User: The target is an anti-sigma factor antagonist from Thiorhodovibrio.

Target sequence: MMPSNGQHLDRNTNSMDILVEKQSDALVFVIKGRLDGSTAPRLQEQLISQLAAAPVVILDCAALDYISSAGLRVLLLATKECKKAKRPFGICNLQNEVQEVFKMSGFSSIIGIFDSREQALEKLVPPA

Starting nanobody, numbered sequentially: EVQLVESGGGLVQAGGSLRLSCVASGIILESELMAWYRQPPGNERDWVATIVEGVTILADSVKGRFTVSRDNAKNTLYLQMNSLEPEDTATYYCWDGNDKIWGQGTLVTVSS

The two are predicted to dock like this:
């Protein structure tokens, strides 16, 4: 059953993981799990702290299972920040259920959405 | 239990203005993902605008002419429509993305 050896449960258990990778001239944020009211602030913090350093930002959402209104707000703010800084920003590998939320909210009409990370890199990263 | 009621539609001349209202009950609009859609006669519903936690986006076809806003005290979402064109003729719907609930719609007719 639950291990009980005198330690407290980790109250910082995340339902979302973020991995940041450099690939070509892009900073790729690999998002796993749920982007909701409890996890969205962490993504916002990481995006904002790194937007100034990266010429291209890509969110890889292959393992993103759920997005709430709070998550959409963060992505919309990131989109606006990247447009203000004239830095390309895109999202790739959306699962069908998450893609439906983007479609119904109109978000897909304002942000670059790509079928794969390779496609996003090709379109957003300038040729050398 | 959750209800959205649109109002403010009507007949207006091209170039005119209308303000649509969407009054919500059973939810608190302030934190919701809310959108306006429209359905032109004989066509499918088209996305018009979205508001999520104070951040708004608009379809390209209405940018510069329409504005979305919210009155939290009245739990009401607004669509201000200016410089109306005959192509804006449609039934306008309010949509709550959290509960996936539609209002009943309000008809806007723009005559040339």

All structures and effects on binding here are a model's predictions, not measurements.

The first step is S31T+V52Y. In the binder, S31 in CDR1 hydrogen-bonds through its backbone to target S69, and V52 in CDR2 rests against S69 and R73. What happens?

Model: Computed binding goes down sharply, and the model cannot place the binder reliably. Tyrosine may be too large for the valine's space, though either replacement could be responsible.

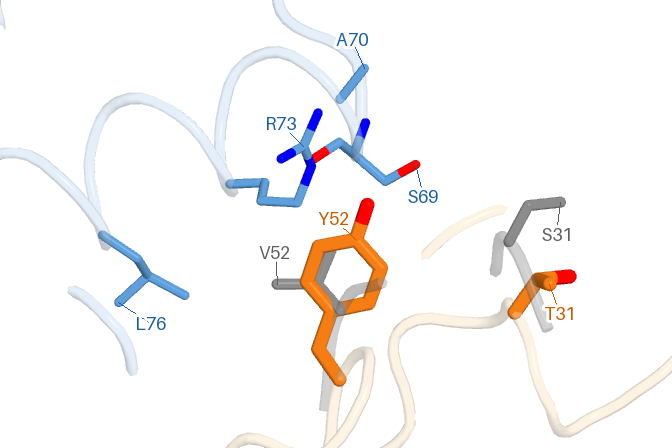
V52Y and S31T near target S69, R73 and L76, with old side chains gray, new ones orange and target residues blue. In every panel, a dashed line is a polar contact in that particular model; only those that persist from model to model count as bonds in the text.

User: What about V55W+W95M? V55 in CDR2 contacts target R73, L76 and L77, and W95 in CDR3 contacts M104.

Model: The pair scores far below the start, with no dependable pose. Tryptophan might crowd the target helix, or methionine might cover M104 poorly.

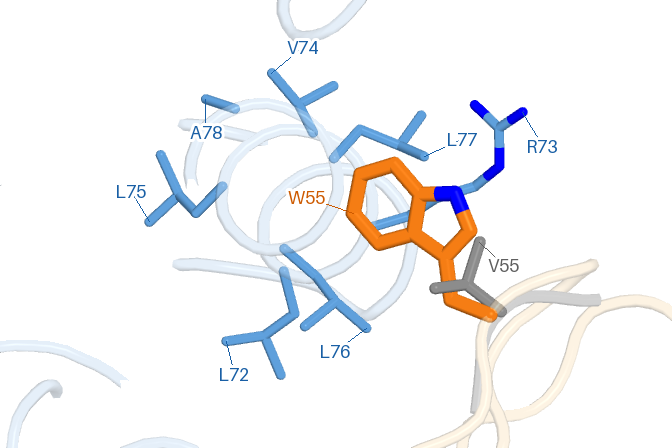
V55W laid onto the earlier pose, beside target R73, L76 and L77.

User: Next is T50H+E53M, in CDR2. T50 hydrogen-bonds to the target's S105 backbone; E53 touches A70 and R73, bonding to R73 through its own backbone.

Model: This is predicted to be strongly deleterious, and the pose is uncertain. Losing both a compact hydroxyl and a negative charge near arginine could explain it.

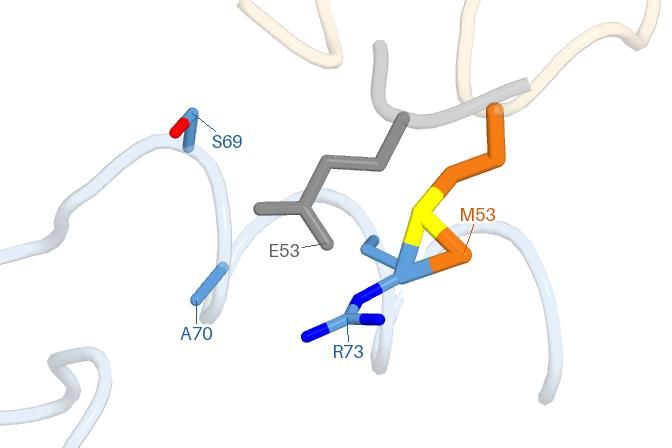
E53M near target S69, A70 and R73.

User: And T56Y+W95V? The T56 backbone bonds to target K80, while W95 lies against M104.

Model: It is predicted to be about neutral, so the start remains the current lead. Y56 keeps the backbone bond, which needs no particular side chain, and V95 still reaches M104. Nearby contacts reshuffle, with binder Y37 bonding to the backbone of target G106 instead of M104.

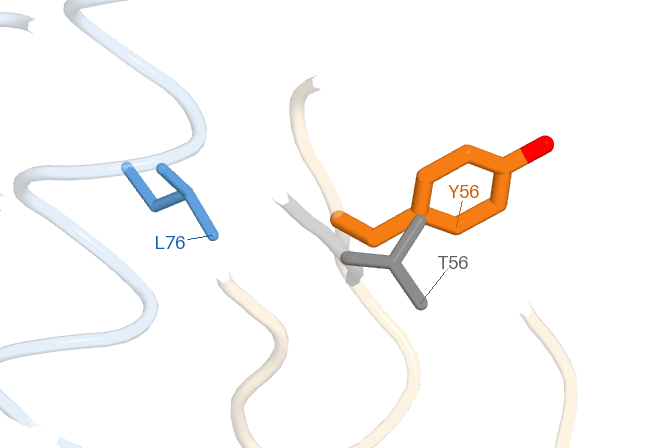
T56Y near target L76.

User: How does V55L+G97L fare? V55 meets target R73, L76 and L77; G97 in CDR3 has no consistent contact.

Model: Computed binding goes up greatly, making this the current lead. L55 lies against target L76 and L77, L97 reaches S69, and the binder's L33 backbone gains a bond to S69. Added hydrophobic surface probably helps, though the credit cannot be divided between the leucines.

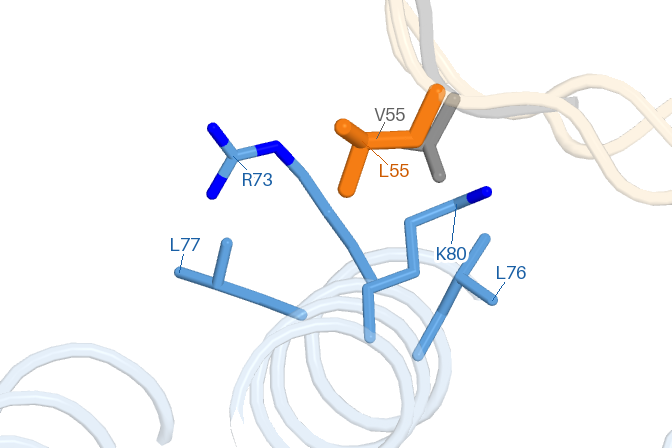
V55L beside target R73, L76, L77 and K80.

User: From there, S31D+L97F? S31 now only grazes target S69, which L97 contacts.

Model: It comes out behind in the prediction. F97 spreads across target S68, S69, L72 and V101, but D31 makes no lasting contact and binder L33 loses its bond to S69. The ring may displace CDR1, or the charge may be unsuitable; broader contact does not guarantee improvement.

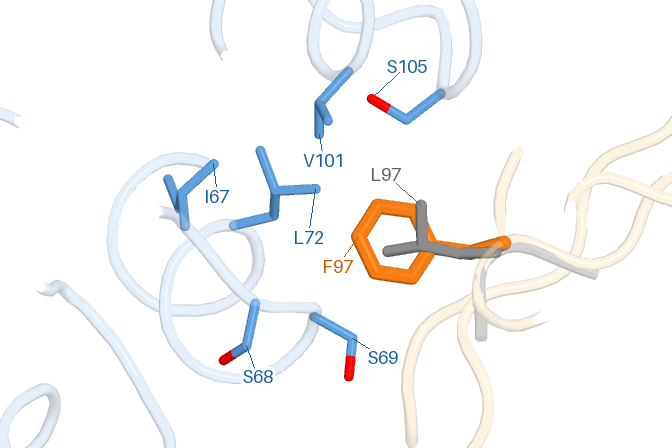
L97F near target S68, S69, L72 and V101.

User: Consider L55A+I57L in CDR2. L55 covers target L76 and L77, and I57 meets L76, F107 and I110.

Model: This scores below the current lead. L57 keeps the same partners, whereas A55 only skims L76, so reduced coverage of the target's leucines is the likelier cause.

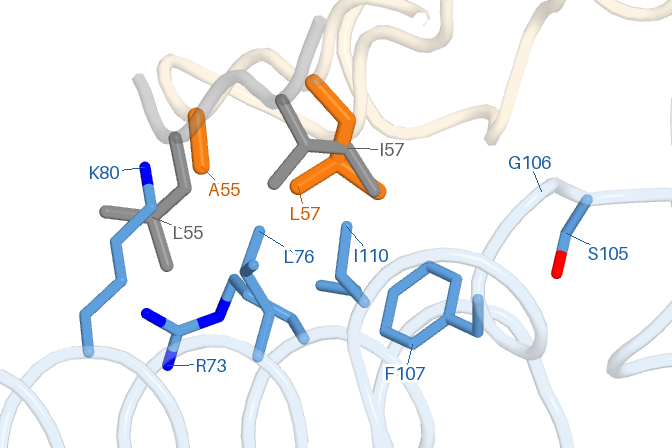
I57L and L55A near target L76, F107 and I110.

User: What of T50N+I57V? T50 bonds to the target's S105 backbone, and I57 sits against L76, F107 and I110.

Model: Computed binding goes down steeply, with no trustworthy placement. Asparagine can hydrogen-bond, but perhaps not with threonine's geometry; the shorter valine could also contribute.

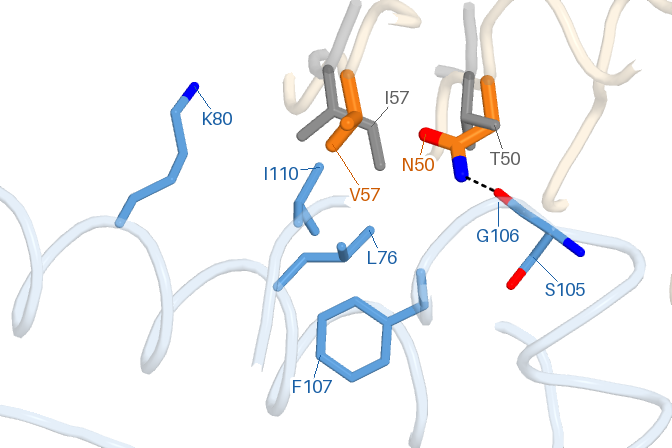
I57V and T50N near target L76, S105, F107 and I110.

User: Then L33K+E53Y? L33 in CDR1 contacts target S69, L72 and S105, with a backbone bond to S69. E53 now forms a salt bridge with R73.

Model: The variant comes out far behind in the prediction, and its pose is unresolved. Putting a charge beside hydrophobic L72 while removing the salt bridge is plausibly costly.

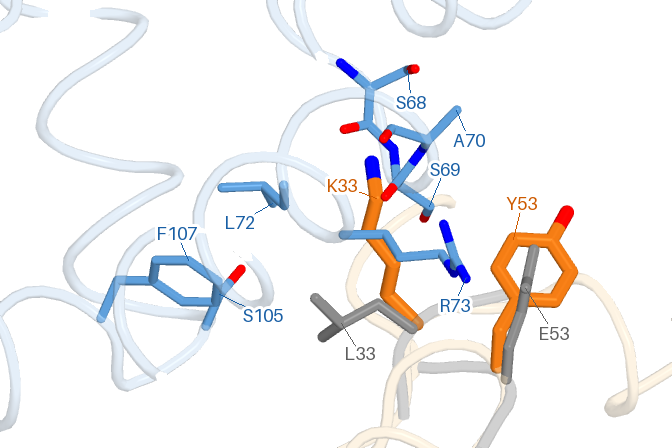
L33K and E53Y laid onto the earlier pose, near target S69, L72 and R73.

User: How about S31G+T50I? S31 brushes target S69, and T50 bonds to the S105 backbone.

Model: These are predicted to be highly deleterious, again without a reliable pose. Isoleucine branches like threonine but lacks its hydroxyl. Losing the pose with histidine, asparagine and isoleucine suggests T50 matters, although each came with another replacement.

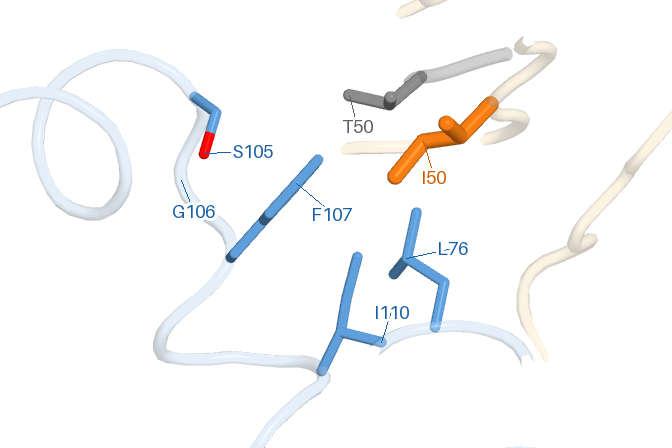
T50I near target L76, S105 and F107.

User: What does E53G+G54D do? E53 pairs with target R73, and its CDR2 neighbor G54 has no regular partner.

Model: It comes out ahead in the prediction and becomes the current lead. D54 takes over the salt bridge, while G53 hardly meets R73. Binder E32 gains a hydrogen bond to target S69, V52 regains S69 and L55 reaches R73. Glycine's flexibility may let the loop present its charge more comfortably.

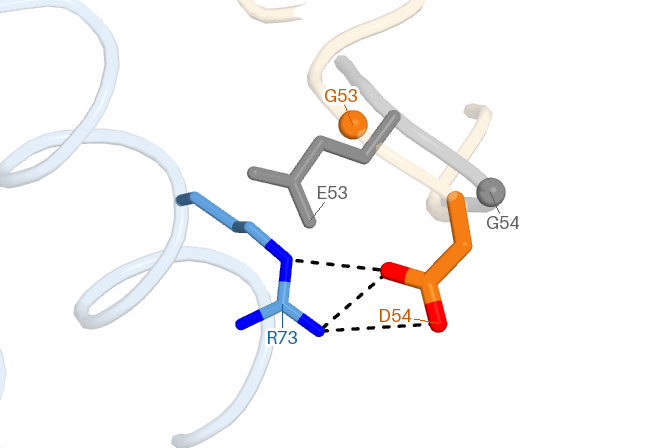
E53G and G54D beside target R73.

User: And S31Y+V52D? S31 lightly touches target S69; V52 nestles against S69 and R73.

Model: This scores far below the current lead, with no credible pose. Aspartate may be too polar for a site that suits valine, even near arginine. Both V52 variants also change S31, so the cause stays ambiguous.

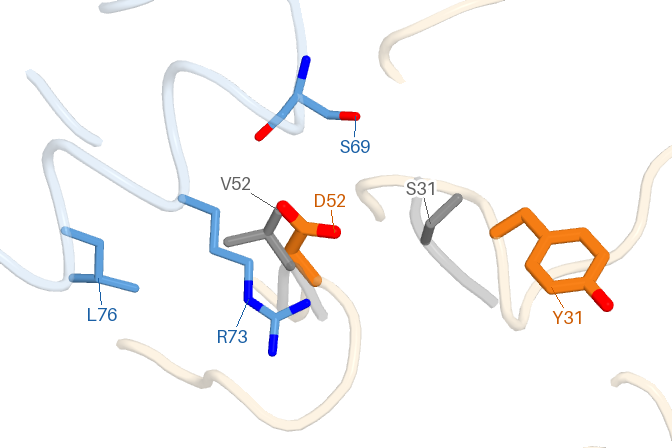
V52D and S31Y near target S69, R73 and L76.

User: Take S31A+A35G, in CDR1. S31 grazes target S69, and A35 grazes M104.

Model: Computed binding goes down heavily. A31 forms a backbone bond to target S69, but binder E32 and L33 lose their bonds to it, and G35 has no stable contact. Glycine might loosen the strand supporting CDR1, though the contacts hardly explain so large a drop.

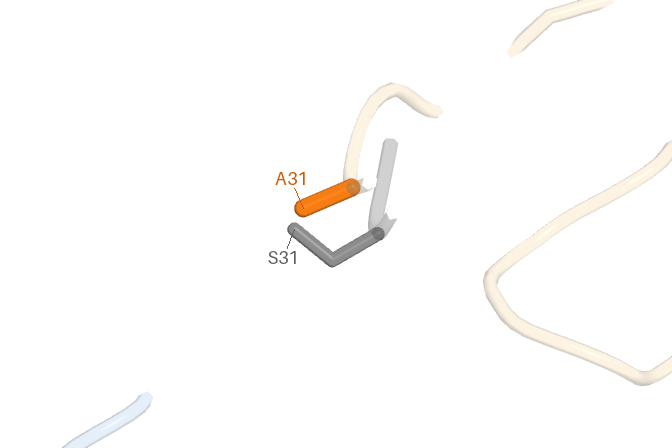
Close-up of S31A.

User: What about I57A+L97N? I57 contacts target L76, F107 and I110, and L97 now contacts S69 and V101.

Model: The pair scores about level with the current lead and is not kept. A57 retains only target I110, but binder W47 now reaches I110 too, and N97 hydrogen-bonds to S69. These gains may offset the lost hydrophobic contact.

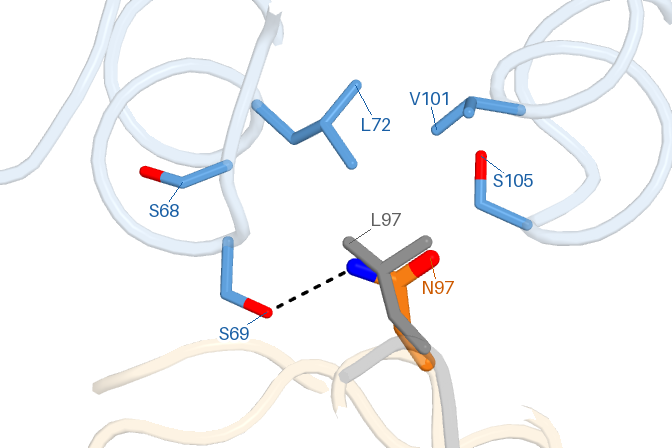
L97N near target S69, L72 and V101.

User: And E32T+I57A? E32 in CDR1 hydrogen-bonds to target S69, and I57 again meets L76, F107 and I110.

Model: This is predicted to be beneficial and becomes the current lead. T32 only brushes target S69, A57 touches L76 and I110, and binder W47 gains I110. Alanine may make room for that tryptophan, as both I57A variants show the contact. Still, neither replacement is isolated, and the contacts do not clearly explain the gain.

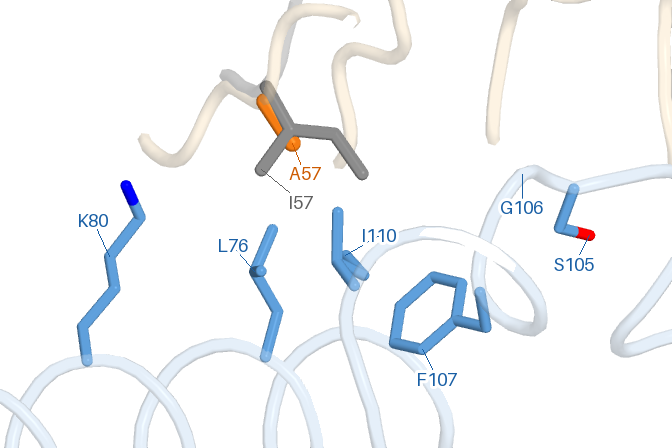
I57A near target L76, F107 and I110.

User: How does T32Y+W95M do? T32 skims target S69, and W95 rests on M104.

Model: It comes out well behind in the prediction, by a large margin. Y32 and M95 keep those contacts, but binder L33 loses its S69 bond and S105 contact, and Y37 loses a bond to the target's K103 backbone. The interface seems to shift. Both W95M variants fare badly, yet valine was tolerated alongside T56Y, so lost size alone is an unlikely explanation.

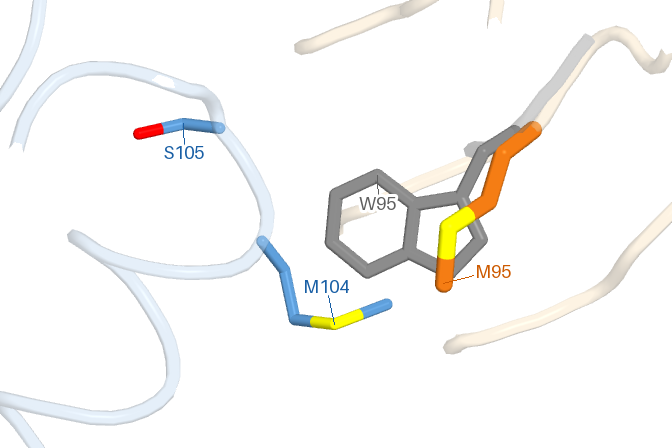
W95M near target M104 and S105.

User: What about L33S+G53R? L33 bonds to target S69 through its backbone and contacts L72 and S105; G53 lightly touches R73.

Model: Computed binding goes down markedly, another large loss. S33 adds a hydrogen bond to target S69 but gives up L72 and S105, while R53 lies against S69 and R73. Lost hydrophobic contact and repulsion between the arginines are both plausible causes.

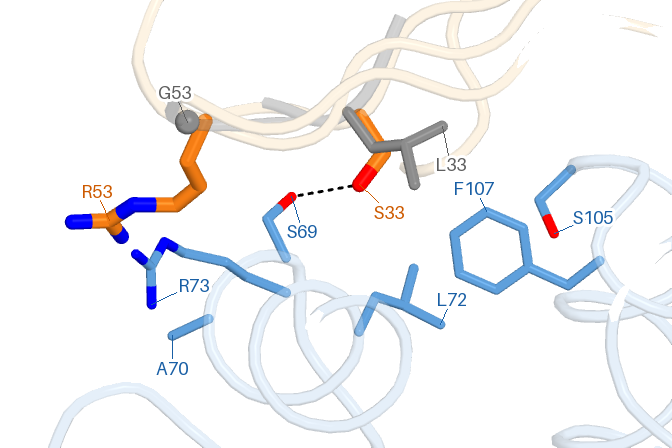
L33S and G53R near target S69, L72, R73 and S105.

User: Which design is best overall, and what does this target want?

Model: The current lead carries E32T+E53G+G54D+V55L+I57A+G97L and scores far above the start, with a confidently modelled interface.

Its sequence: EVQLVESGGGLVQAGGSLRLSCVASGIILESTLMAWYRQPPGNERDWVATIVGDLTALADSVKGRFTVSRDNAKNTLYLQMNSLEPEDTATYYCWDLNDKIWGQGTLVTVSS

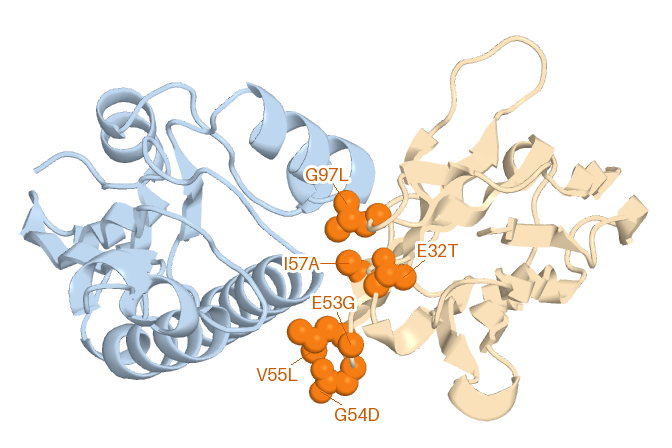
The final complex, target pale blue and binder pale orange, with changed side chains as orange spheres.

The predictions favor moderately sized hydrophobic side chains against the target's helices: binder L33 on L72, V52 on S69 and R73, L55 on L76 and L77, and L97 on S69 and V101. Binder W95 and W102 cover target M104, and a small residue at 57 suits framework W47 lying against S109 and I110.

They also favor an acidic partner for target R73, best supplied here by D54 beside G53. Hydrogen bonds run from binder T50 to the target's S105 backbone, from Y37 to the K103 and M104 backbones, and from the L33 and T56 backbones to S69 and K80.

They disfavor replacing binder S31 or T50, polar residues at 33, tyrosine or aspartate at 52, alanine or tryptophan at 55, methionine at 95 and positive charge facing target R73. Because every replacement came in a pair, these preferences remain inferences.